Substitutions in a minibinder against an OmpR/PhoB-type domain

The surface that the binder covered was a patch of helices and loops on an OmpR/PhoB-type domain-containing protein from the Terrabacteria group. It offered aromatic side chains, a cluster of arginines and a glycine-rich loop to the two helices of a 66-residue minibinder. All the structures and outcomes here were computed, and none was checked by experiment.

Target sequence: MTFKDLTLNLATYQATVGSAPIDLTYMEYELLRFFVTNSGRVWSREQLLSRVWGYDYFGGARTVDVHVRRLRAKLGEERASWIATVRSVGYRFG

Starting binder: SPLAEEIRRIRRRFREILSSELEAIREAYRDAGPEGAEAARREFERARRWLQRLQRREIRRLEAAQ

Every substitution was made in the binder. Each trial was built on and compared with the reference, the best design up to that point.

Trial 1. Y29Q with R53K came out behind in the prediction. In the first helix, Y29 had rested against target R62, and in the second, R53 had formed a salt bridge with target D56. The variant could not be placed with confidence. Lysine kept the charge while glutamine gave up the aromatic ring, but their effects could not be separated.

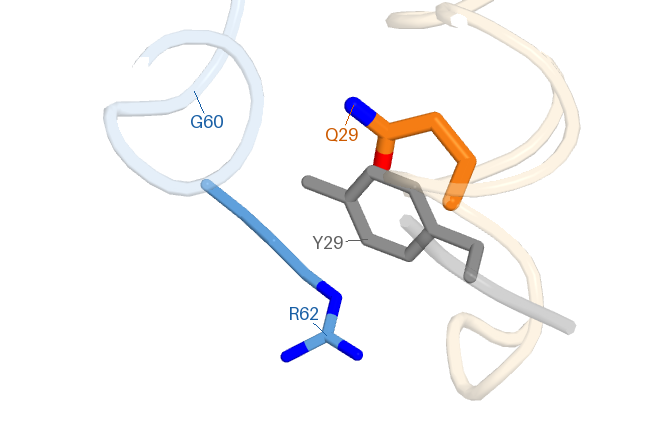
Y29Q beside target G60 and R62, with the old side chain gray, the new one orange and target residues blue. Throughout, dashed lines are the polar contacts of just the one model drawn; some don't hold up in repeat predictions, and the text doesn't count them.

Trial 2. E21K fell far behind. From the first helix, E21 had lain against target M27 and hydrogen-bonded to target W53 and H67. With lysine there, no reliable binding mode emerged. A positive amine cannot accept hydrogen bonds as a carboxylate does, which probably explained the loss.

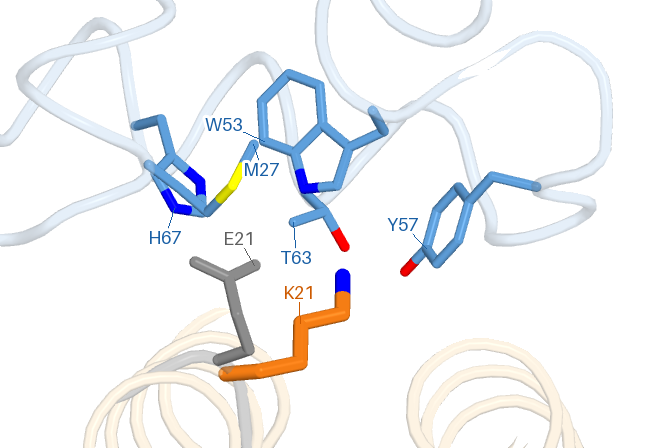
E21K, laid onto the earlier design's pose, near target M27, W53 and H67.

Trial 3. W50I also finished far behind the reference. W50, in the second helix, had nestled against target M27, W53 and Y57 and made a hydrogen bond to the backbone of that W53. The variant's placement was uncertain. Isoleucine lacks both the broad ring and its NH donor, so hydrophobicity alone was apparently not enough.

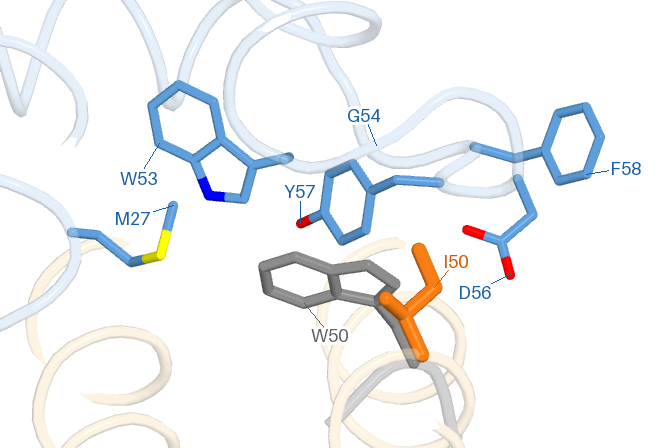
W50I, laid onto the earlier design's pose, near target M27, W53 and Y57.

Trial 4. Pairing E21K with R46F left the design far behind, without a dependable pose. R46, in the second helix, had touched target F58 and hydrogen-bonded to its backbone. Since E21K had been very costly alone, this showed only that phenylalanine did not rescue it.

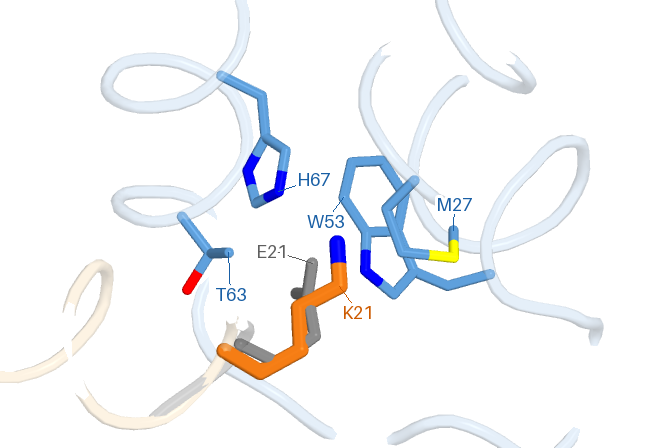
E21K, laid onto the earlier design's pose, near target M27, W53, T63 and H67.

Trial 5. R46Q alone came out ahead in the prediction and became the reference. Glutamine stayed against target F58 but lost the hydrogen bond to its backbone, so that bond was dispensable. Shedding a positive charge near an arginine-rich site may have helped, though the contacts themselves did not explain the gain.

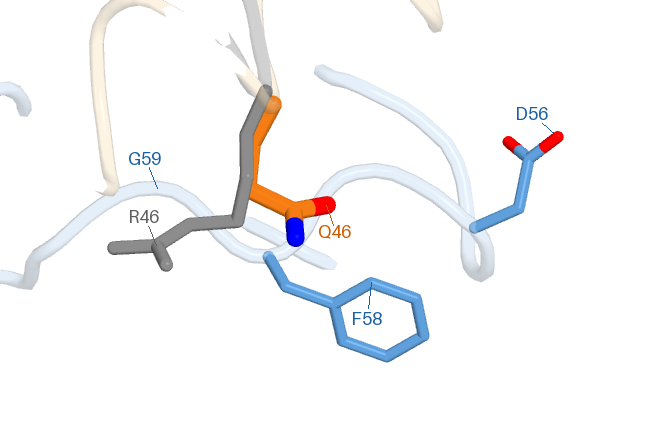
R46Q beside target D56, F58 and G59.

Trial 6. R30E came out about level, and the reference stayed. This position lay in the loop between the binder's helices, where neither residue touched the target consistently. That was presumably why even a charge reversal mattered so little.

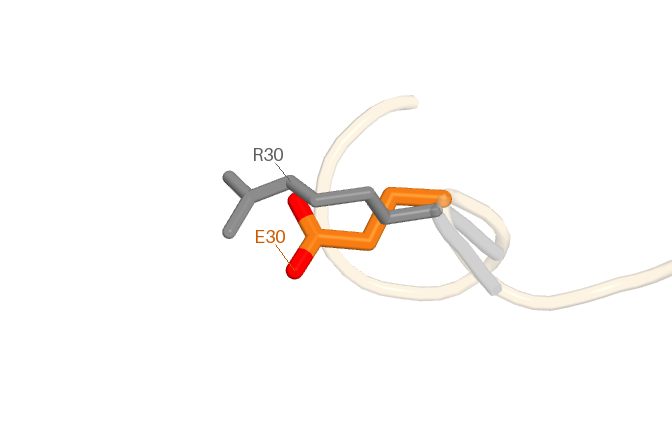
R30E, with no target residue close enough to be drawn.

Trial 7. With Y29E and E43S, the prediction dropped far behind and gave no trustworthy pose. E43, in the second helix, had lain along target G59 and G60, hydrogen-bonding to the G60 backbone and to target T63. Serine was probably too short to do the same, but the tyrosine against target R62 had gone too, so either change could have been responsible.

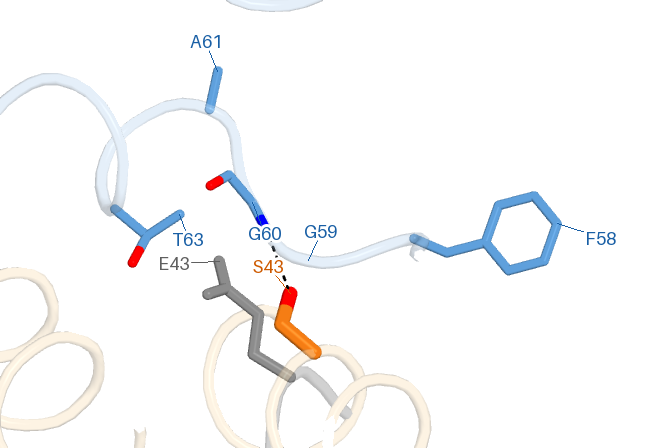
E43S beside target G59, G60 and T63.

Trial 8. I17Q together with Y29L trailed by a wide margin. I17, in the first helix, had made a hydrophobic contact with target Y26. Glutamine made that position polar, while leucine removed the ring that had met target R62. The complex became uncertain, and neither substitution could be singled out.

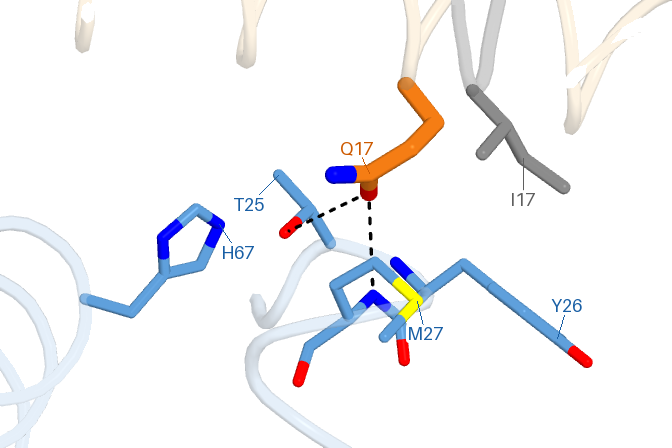
I17Q near target T25, Y26, M27 and H67.

Trial 9. A24Q combined with W50I landed far behind, again with no convincing placement. A24, in the first helix, had only grazed target V66, H67 and R70. Losing the tryptophan had already been enough for such a drop, so little could be learned about the glutamine.

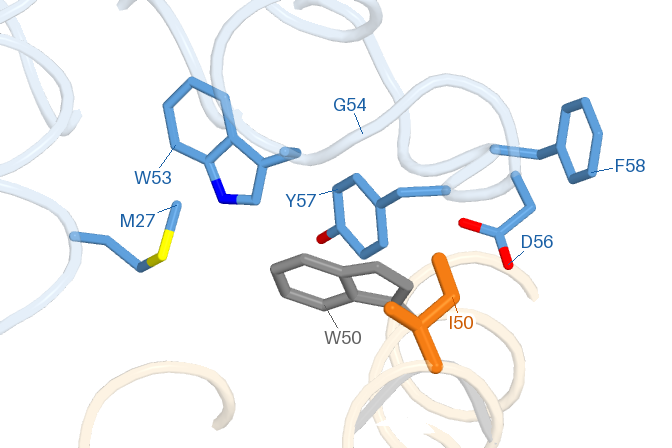
W50I, laid onto the earlier design's pose, near target M27, W53 and Y57.

Trial 10. A24I roughly tied with the reference and was not kept. Isoleucine made real contact with target V66, H67 and R70, but the interface shifted elsewhere. Binder A28 reached target V66, and binder E43 and Q46 met target Y55 while leaving G59 and F58, respectively. Binder W50 also lost target M27. The gains and losses seemed to cancel.

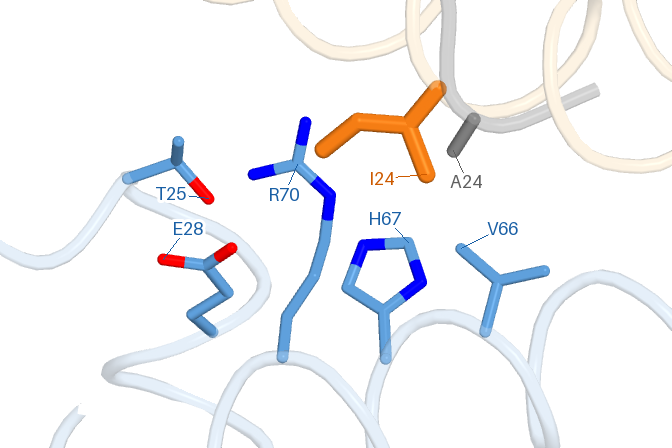
A24I against target V66, H67 and R70.

Trial 11. S20T with A47T was neither ahead nor behind, and was not carried forward. At position 20 in the first helix, threonine touched target T25 as serine had. In the second helix, T47 lost alanine's contact with target Y57. Binder W50 picked up target G54, while binder E43 and Q46 slipped off target G59 and F58, with no apparent net benefit.

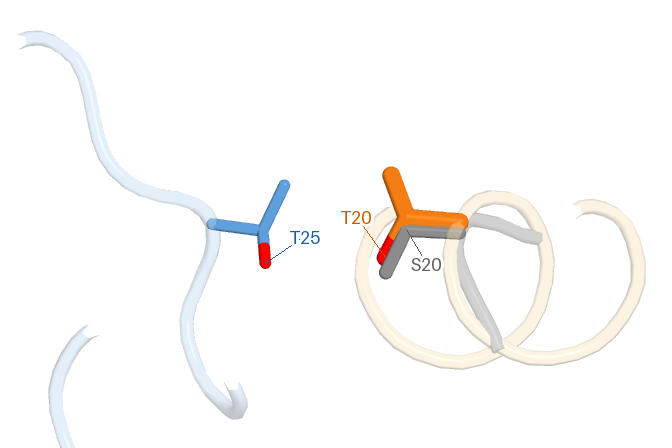
S20T beside target T25.

Trial 12. A24G came out far behind in the prediction. Although alanine had only brushed target V66, H67 and R70, removing its methyl group left no credible pose. Glycine may have destabilized the helix, opened a gap at the interface, or both.

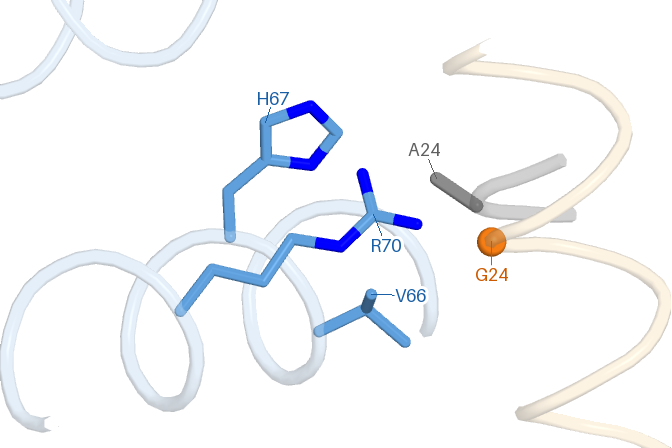
A24G facing target V66, H67 and R70.

Trial 13. I17F with R53K finished behind the reference. Phenylalanine still lay against target Y26, and lysine kept both the contact and the salt bridge with target D56. The contacts therefore did not explain the decline. R53K had now appeared in two losing pairs, but never alone.

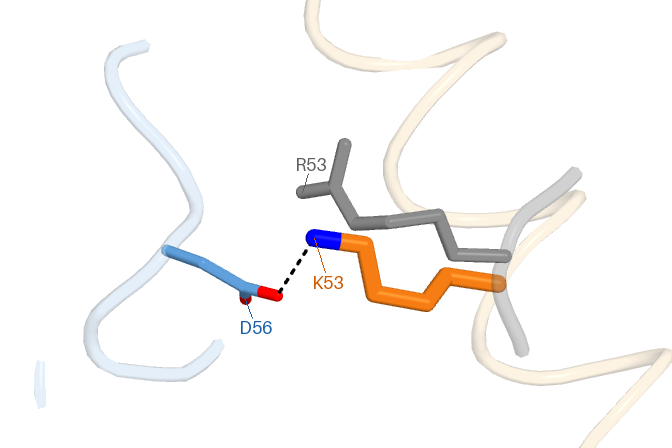
R53K beside target D56.

Trial 14. A28K and A32F together put the design far behind, with its position on the target unresolved. A28, late in the first helix, had sat against target R62 and hydrogen-bonded to it through the binder's backbone, while A32 in the loop had just skimmed the same arginine. Added bulk could have crowded R62, and the lysine could have repelled it.

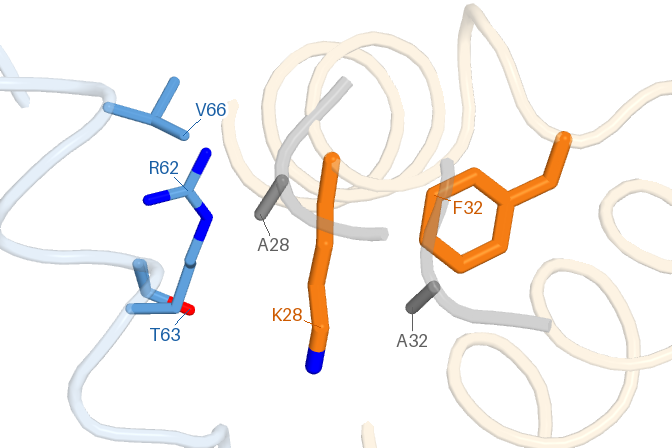
A28K and A32F near target R62, T63 and V66.

Trial 15. A24M with Y29F fell far behind and could not be reliably placed. Methionine may have been too long for the space by target V66, H67 and R70. Phenylalanine preserved the ring that had met target R62 but lacked the hydroxyl. Every variant replacing Y29 had lost, though each also carried another substitution.

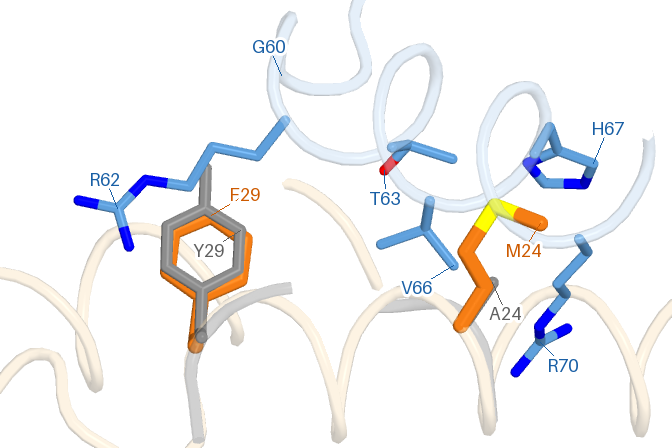
A24M and Y29F, laid onto the earlier design's pose, near target R62, V66, H67 and R70.

Trial 16. A24V with R49A moved ahead, and both entered the reference. Valine settled against target T63, V66, H67 and R70, without the rearrangement seen with isoleucine. Position 49, in the second helix, had no lasting target contact before or after. A snug fit for valine was a plausible explanation, but removing the arginine could also have contributed.

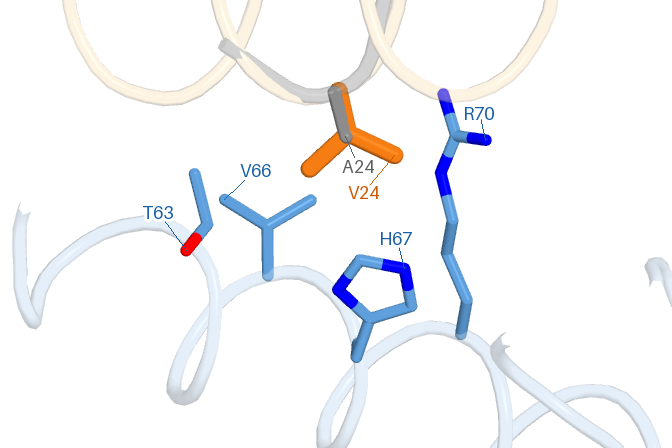
A24V against target T63, V66, H67 and R70.

Trial 17. S20H with Q46I came out ahead in the prediction, and both were kept. Histidine retained serine's contact with target T25. Whereas glutamine had met only target F58, isoleucine spread across Y57, F58 and G59. A hydrophobic side chain plausibly suited this aromatic stretch of loop, although the histidine's share of the gain was unknown.

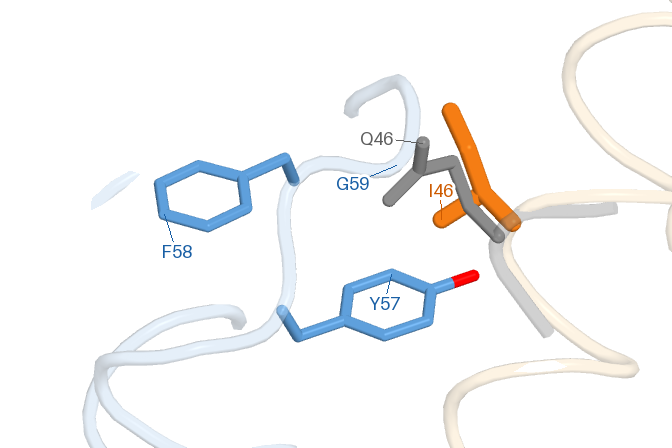
Q46I against target Y57, F58 and G59.

That design was the best overall. It differed from the start by S20H, A24V, R46I and R49A, and came out far ahead of it, with a confidently predicted interface.

Final binder: SPLAEEIRRIRRRFREILSHELEVIREAYRDAGPEGAEAARREFEIARAWLQRLQRREIRRLEAAQ

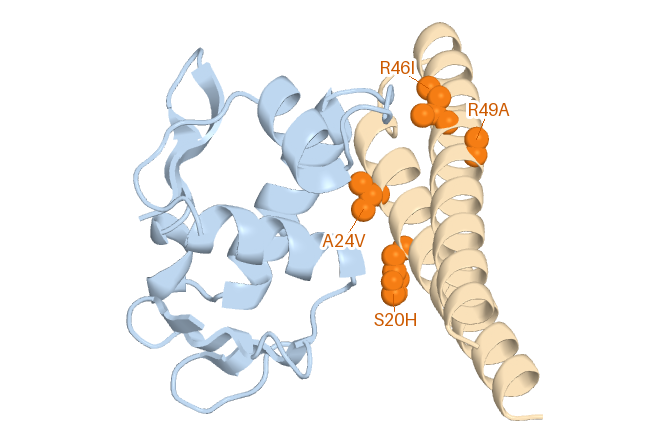
The final complex, with the target pale blue, the binder pale orange and the side chains that differ from the start as orange spheres.

So what did this target want from a binder? The predictions most clearly favored keeping glutamate at binder position 21, hydrogen-bonded to target H67, and tryptophan at 50, against target M27, W53 and Y57. They favored a compact hydrophobic residue at 24, with valine in the best design, and an uncharged one at 46, where isoleucine covered the target's aromatic loop. Position 20 accommodated serine, threonine or histidine beside target T25.

Around these, the favored designs retained binder I17 against target Y26, a small A28 and an aromatic Y29 at target R62, and E43 along the target's glycines. Binder E27 formed salt bridges with target R69 and R70, and binder R53 with target D56. The evidence here was weaker, because E27 was never varied and the others were changed only in pairs.

The predictions argued most firmly against lysine at 21, isoleucine at 50 and glycine at 24. More tentatively, they disfavored long side chains at 24, replacing Y29, and bringing bulk or positive charge close to target R62.